Researcher: The target is an HNH nuclease domain-containing protein from a virus.

Target sequence: MGNQQVSLENLYRIKPLGDTLFHDGLGNIFSTKRGKLKKLTLIPHGGKTKKTYYRVKALGRLWMVHHLVCIEKYNRLMFSGESVNHLDGDTENNSPENLEFSTHEKQCIHAKQNKLYCCGEDWHKARKLI

Starting minibinder: SLAEALYRVFAQGPGADEDGEEESMAYLRRYVPLSPGEWARLRDLFRRFWAVDDGEDVPADPEEQALVRRVAAVLARHQ

The two are predicted to dock like this:
């Protein structure tokens, strides 16, 4: 556990969700809910045979980290039917330049083109786990 | 750990948000026989769990810790 403080000036506020959630562009999420800046614990999600996605608990619910980063990047919430695509196929790389809003159809095409395992994947189950 | 048990009980099934108490309890009732007092304690833990962000401690006395660990163990058997 580090005792170093991260400066708020080096963080991006996730404006569509209010004034308490931030990210550092490196896949970490921070909160000021309790009056201090605090790094949230990243919870890995995925089985042995599935890709790992990271989650945080904040604002009374679970958030996928890549969703939060994209919400900040594009300064809006996700539209119905959207998801977030990892451009390099590495679901642990949650830097903003690696993420974009996407649709289910576009994600399946991207996964096939990059030989990512999307066949047989139940993506509505994965969304539900968010 | 206690954090893992809380996540298994409240965050991996139905009702996984602060508004999901009744859905979560209805789901758990299908698998876990608890007394009315134990249900009341579990509802209080649900509210406390969703009131804090990750990295914050969820207040729980030893009986509450034992309760959530027992419920988590029952759920693990039904996966």

All structures and binding effects here are computed predictions, not measurements.

The starting design is our first template, meaning the best design so far. Were the binder to carry Y7A, how would it fare?

Modeller: Likely worse than the template. Tyr7, in the binder's first helix, rests against the target's Ile43 and Lys57. With alanine, the variant has no reliable placement on the target, which suggests that a methyl group is too small to stand in for the ring.

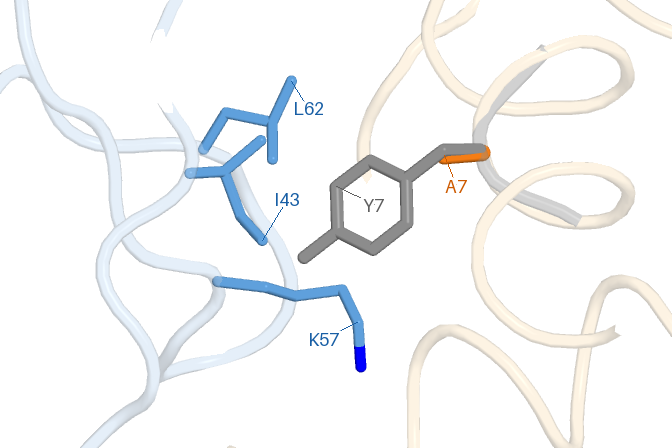
Y7A laid onto the template's pose near target Ile43, Lys57 and Leu62, with the old side chain gray, the new one orange and target residues blue. The close-ups each come from a single predicted structure, whose polar contacts are dashed; the text goes by what most predictions agree on, which may be fewer bonds.

Researcher: Is G55Q harmful or helpful to the complex?

Modeller: Very helpful, by prediction, and it becomes the template. Binder Gly55, in a loop, offers only a backbone hydrogen bond to target Lys38, whereas glutamine reaches the target's Ile43. Binder Tyr7 moves from target Lys57 to Leu62, and binder Asp54 gives up its hydrogen bonds to Lys57 while gaining contact with Lys38. The benefit may come from both the added side chain and this rearrangement.

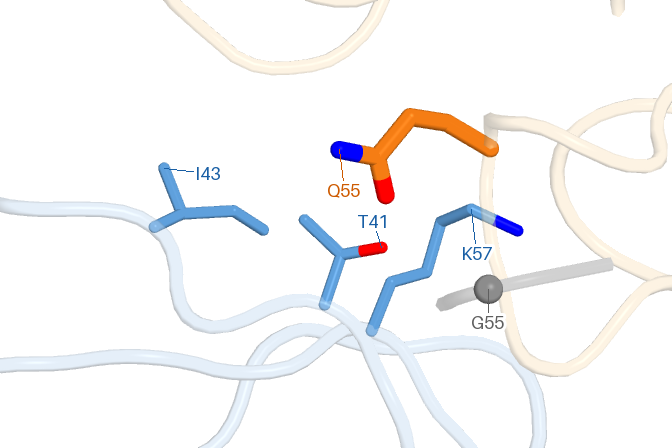
G55Q near target Thr41, Ile43 and Lys57, with the old binder laid onto the new pose.

Researcher: What does D17S+D53E+D54Q do to affinity?

Modeller: It reduces predicted affinity. All are binder loop positions. Ser17 only grazes target Arg61, where aspartate sat against it. Glu53 keeps the hydrogen bond to target Ser31 but loses the salt bridge to Lys33, and Gln54 lacks aspartate's hydrogen bonds to target Thr41. Any of these losses could contribute.

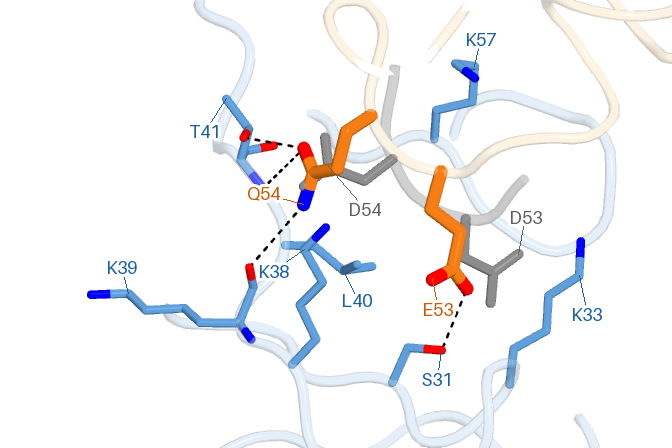
D53E+D54Q with target Ser31, Lys33, Lys38 and Thr41.

Researcher: If the template acquires D54S, which direction does binding move?

Modeller: Sharply downward, most likely. Binder Asp54 lies against target Lys38 and hydrogen-bonds to Thr41, including its backbone. The serine variant finds no dependable binding position. In this version of the loop, a shorter, uncharged side chain apparently cannot do the same job.

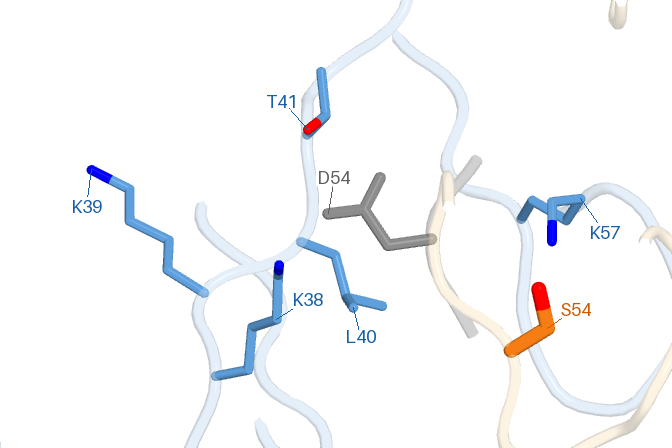
D54S laid onto the template's pose, near target Lys38 and Thr41.

Researcher: Is E18P expected to enhance or reduce affinity?

Modeller: It is expected to reduce it greatly. Binder Glu18 touches target Gly60, and their backbones share a hydrogen bond. Proline has no amide hydrogen to donate and restricts the loop's shape, either of which could explain why no convincing complex emerges.

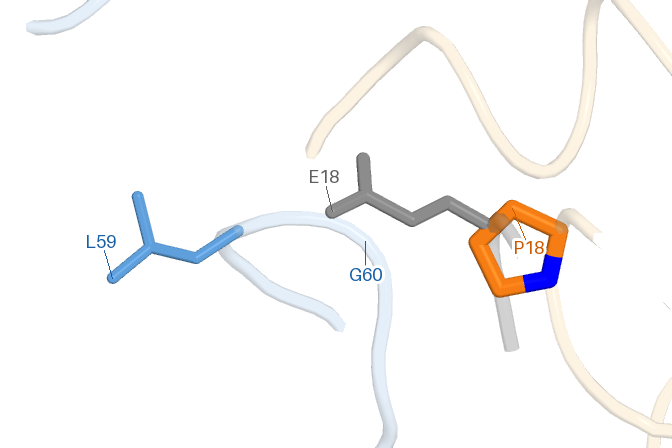
E18P beside target Leu59 and Gly60.

Researcher: Were the binder to carry Y7N+Q65R+A66E, how would it fare?

Modeller: Likely far worse than the template. Asn7 still touches target Ile43 but loses Leu62. The binder shifts, and its Asp54 loses the hydrogen bond to the target's Thr41 backbone. Positions 65 and 66, in the fourth helix, make no lasting target contact before or after. Losing the ring is a plausible cause, though indirect effects of the other replacements remain possible.

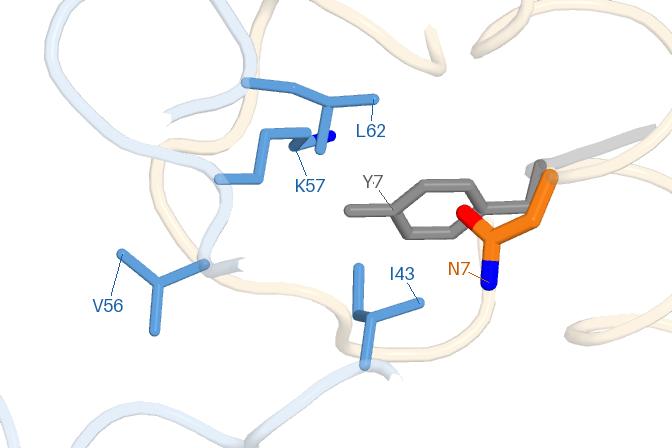
Y7N with target Ile43, Val56, Lys57 and Leu62.

Researcher: Is Y7W+D17G+F49L harmful or helpful?

Modeller: Very harmful in the prediction, which cannot place the binder with certainty. Tryptophan adds bulk where Tyr7 meets target Ile43 and Leu62, glycine removes the side chain beside target Arg61, and leucine replaces the third helix's Phe49 against target Lys57. The blame cannot be divided among them.

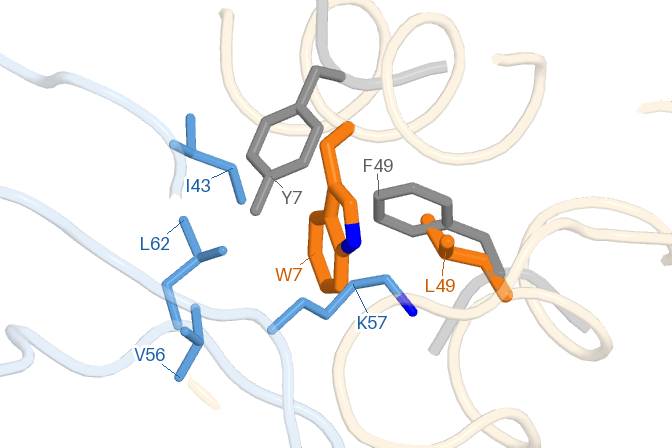
Y7W+F49L laid onto the template's pose, near target Ile43, Lys57 and Leu62.

Researcher: What does D54Y do to affinity?

Modeller: It lowers predicted affinity sharply, leaving the binding arrangement uncertain. Tyrosine removes the negative charge beside target Lys38 and puts a large ring where a compact side chain hydrogen-bonds to Thr41. It probably suits neither the space nor the chemistry.

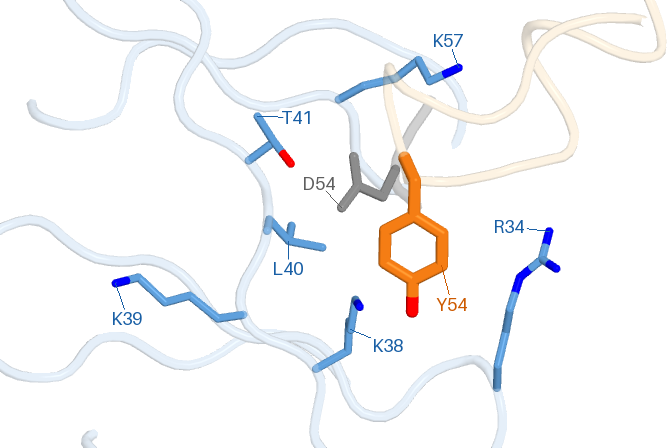
D54Y near target Arg34, Lys38, Thr41 and Lys57.

Researcher: If the template acquires Y7F, which way does binding move?

Modeller: Upward, most likely, and this variant is the new template. Phe7 touches target Ile43 and Leu62 just as tyrosine does, while binder Asp54 moves its packing from target Lys38 to Leu40. The contacts do not clearly explain the gain, but a ring without a hydroxyl may better suit these greasy partners.

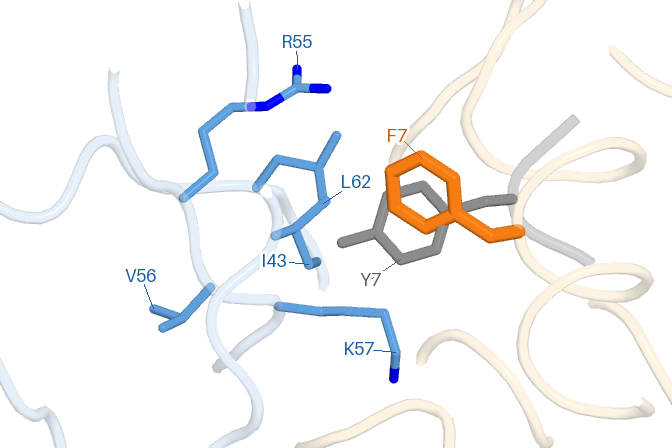
Y7F with target Ile43, Arg55 and Leu62.

Researcher: With Phe7 in place, is D54S expected to enhance or reduce affinity?

Modeller: It is expected to reduce it greatly, again with no trustworthy placement. Here binder Asp54 forms a salt bridge with target Lys38, hydrogen-bonds to Thr41 and pairs with the Lys57 backbone. Serine cannot supply the salt bridge, and the improvement at position 7 does not compensate.

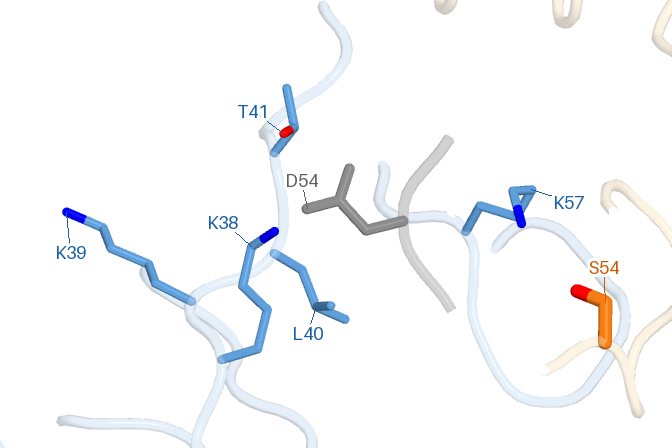
D54S laid onto the Phe7 template's pose, near target Lys38, Leu40, Thr41 and Lys57.

Researcher: Were the binder to carry E18R+L45G+D54S, how would it fare?

Modeller: Likely much worse than the template. Arg18 preserves the backbone hydrogen bond to target Gly60, but Ser54 only brushes target Lys38 and Leu40, losing aspartate's salt bridge and hydrogen bonds. That agrees with D54S alone. Position 45 has no stable target contact, although glycine there could also loosen the binder's third helix.

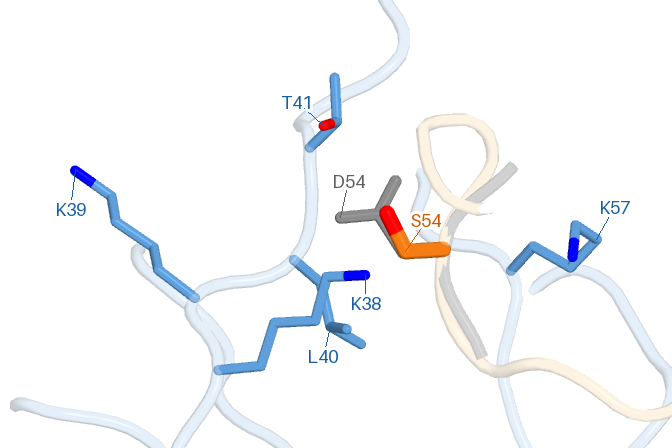
D54S with target Lys38, Leu40 and Thr41.

Researcher: Is D17E harmful or helpful?

Modeller: Predicted to be very harmful. Binder Asp17 sits against target Arg61, and glutamate keeps the charge while adding only a methylene, yet the complex is no longer modelled reliably. Side-chain length or loop shape may matter, but the contacts do not explain so large a drop.

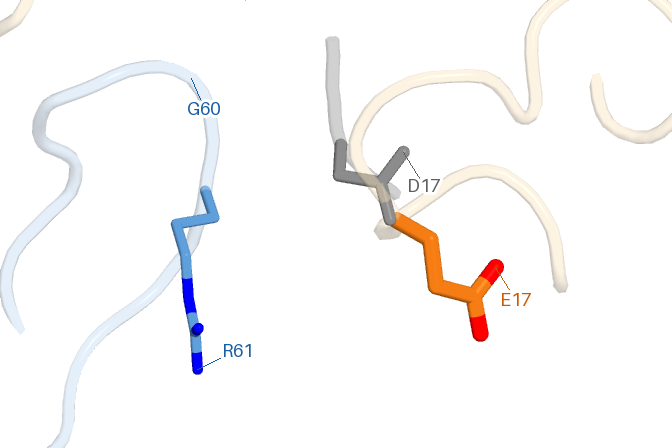
D17E beside target Gly60 and Arg61.

Researcher: What does E18R+D54S+Q55G do to affinity?

Modeller: It raises predicted affinity, and all three replacements enter the template. Binder Ser54 now hydrogen-bonds to the backbones of target Thr41 and Lys57, through both its own backbone and its hydroxyl, and nestles against Ile43 and Lys57. Gly55 gives up glutamine's contact with Ile43. Binder Glu56 gains salt bridges to target Arg34 and Lys38, while Arg18 adds a hydrogen bond to the target's Leu59 backbone.

Every earlier Ser54 variant had Gln55 next door, so glycine may give the loop the room or flexibility to seat serine. No variant isolates that effect, however, and Arg18 may contribute too.

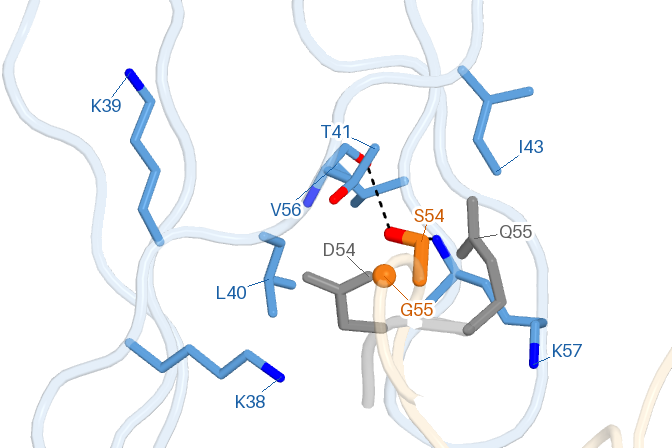
D54S+Q55G with target Lys38, Thr41, Ile43 and Lys57.

Researcher: If the template acquires F7D, which direction does binding move?

Modeller: Downward, most likely. Binder Phe7 covers target Ile43 and Leu62, whereas aspartate scarcely reaches Ile43 and misses Leu62. A short, charged side chain seems a poor match for this hydrophobic patch.

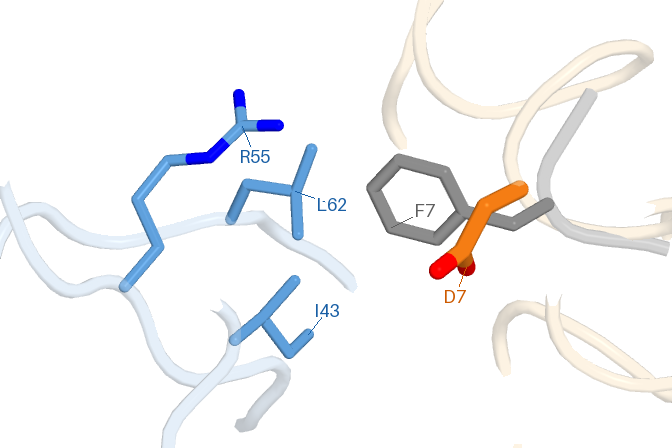
F7D with target Ile43, Arg55 and Leu62.

Researcher: Is W50M+V52Q+S54Y expected to enhance or reduce affinity?

Modeller: It is expected to reduce it substantially. Met50 retains tryptophan's partners, target Lys57, Gly60, Arg61 and Leu62, and Gln52 adds a hydrogen bond to target Arg34. Tyr54, though, touches target Thr41 and Ile43 without serine's hydrogen bonds. The binder shifts, gaining some contacts but losing those of its Phe7 with Leu62, Asp17 with Arg61 and Arg18 with Leu59. Bulk at position 54 is a reasonable suspect, given D54Y, but is not isolated here.

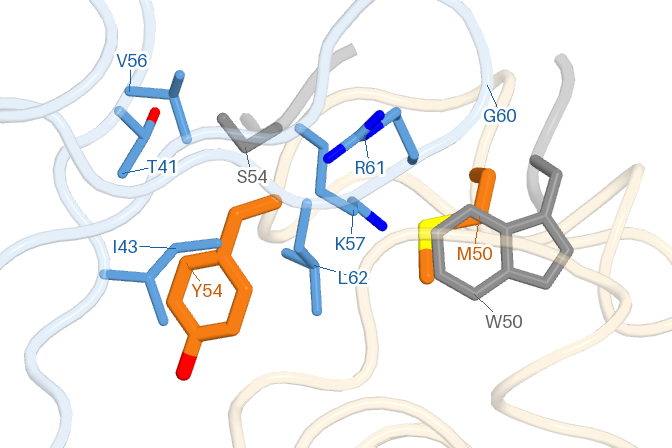
S54Y+W50M with target Thr41, Ile43, Lys57, Arg61 and Leu62.

Researcher: Were the binder to carry A11F+R18G+S54D, how would it fare?

Modeller: Likely far worse than the template, with no credible binding position. Phenylalanine adds a ring where the first helix's Ala11 just skims target Leu62. Glycine removes the arginine side chain that bonds to the target's Leu59 backbone, and aspartate replaces the closely fitted Ser54. Since aspartate served earlier templates, this combination does not rule it out in general.

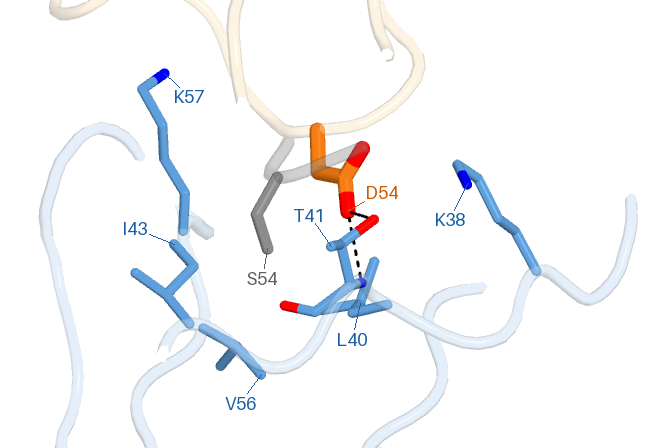
S54D near target Lys38, Thr41, Ile43 and Lys57.

Researcher: Is F7N harmful or helpful?

Modeller: Harmful, by prediction. Asparagine keeps no persistent contact with the target, giving up both Ile43 and Leu62. Because it is neutral and still falls short, the trouble with aspartate here probably goes beyond charge: both lack the ring's nonpolar surface.

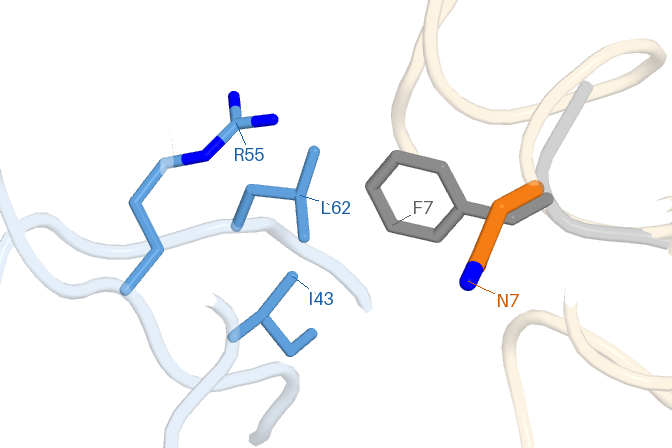
F7N with target Ile43, Arg55 and Leu62.

Researcher: What does F49M+V52I+E56A do to affinity?

Modeller: It cuts predicted affinity heavily, and the binder's placement becomes uncertain. In the template, Phe49 and Val52 both hydrogen-bond through their backbones to target Lys57, and Phe49 also leans on it. New side chains could disturb that arrangement, while Ala56 cannot form glutamate's salt bridges to target Arg34 and Lys38. Their separate effects are unknown.

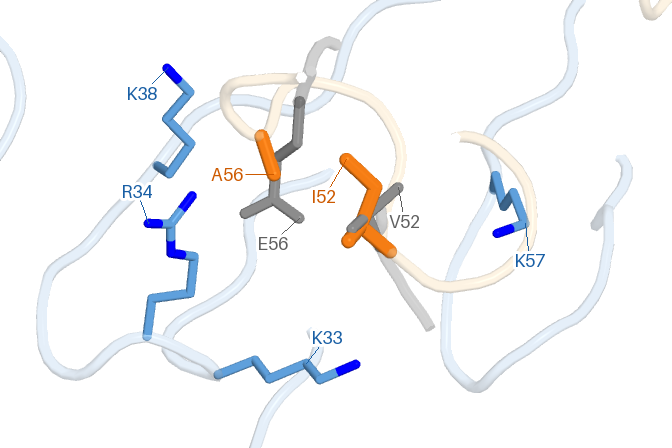
V52I+E56A near target Lys33, Arg34, Lys38 and Lys57.

Researcher: If the template acquires S54A, which way does binding move?

Modeller: Steeply downward, most likely. Binder Ala54 keeps the backbone-to-backbone hydrogen bonds with target Thr41 and Lys57, and touches Thr41, Val56 and Lys57. It loses the Ile43 contact and the bonds that serine's hydroxyl makes to the target backbone. With only that hydroxyl removed, it appears to be an important anchor in this loop.

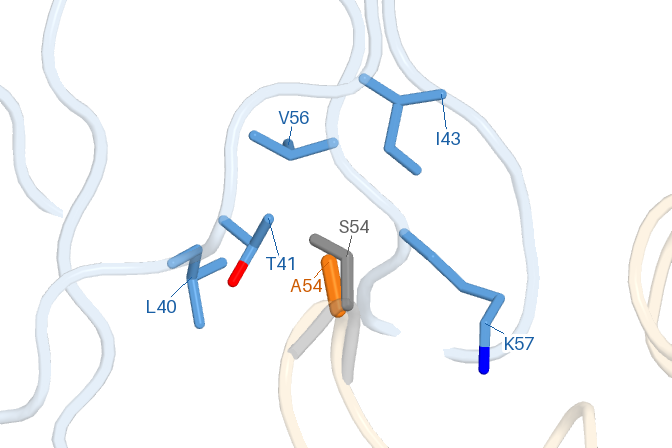
S54A with target Thr41, Ile43, Val56 and Lys57.

Researcher: Which design is best overall?

Modeller: The one carrying Y7F+E18R+D54S relative to the start, with position 55 back to glycine. It is predicted to bind far better than the starting design, and its interface is modelled with confidence.

Final sequence: SLAEALFRVFAQGPGADRDGEEESMAYLRRYVPLSPGEWARLRDLFRRFWAVDSGEDVPADPEEQALVRRVAAVLARHQ

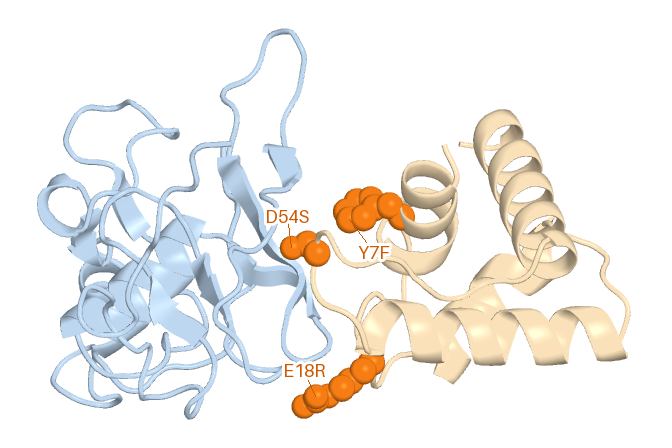
The whole final complex, with the target pale blue, the binder pale orange and side chains that differ from the start as orange spheres.

Researcher: What does this target want from a binder?

Modeller: The predictions favor a nonpolar ring at binder position 7, against target Ile43 and Leu62. Phenylalanine does best among those tried, and small or short polar side chains do worse.

At position 54, they favor a compact hydrogen-bonding side chain matched to its surroundings: aspartate beside Gln55, or serine in the design with Gly55 and Arg18, where it bonds to the target's Thr41 and Lys57 backbones. Tyrosine and alanine are best avoided, as is serine beside Gln55.

The favored design also keeps Asp17 against target Arg61, where even glutamate fares badly, and a residue at 18 whose backbone can bond to target Gly60, which argues against proline. Binder Phe49, Trp50 and Val52 gather around target Lys57, while acidic Asp53 and Glu56 pair with target Lys33, Arg34 and Lys38. These last five positions change only in combinations, so their individual needs are less certain, but the predictions favor keeping those aromatic contacts, backbone hydrogen bonds and negative charges.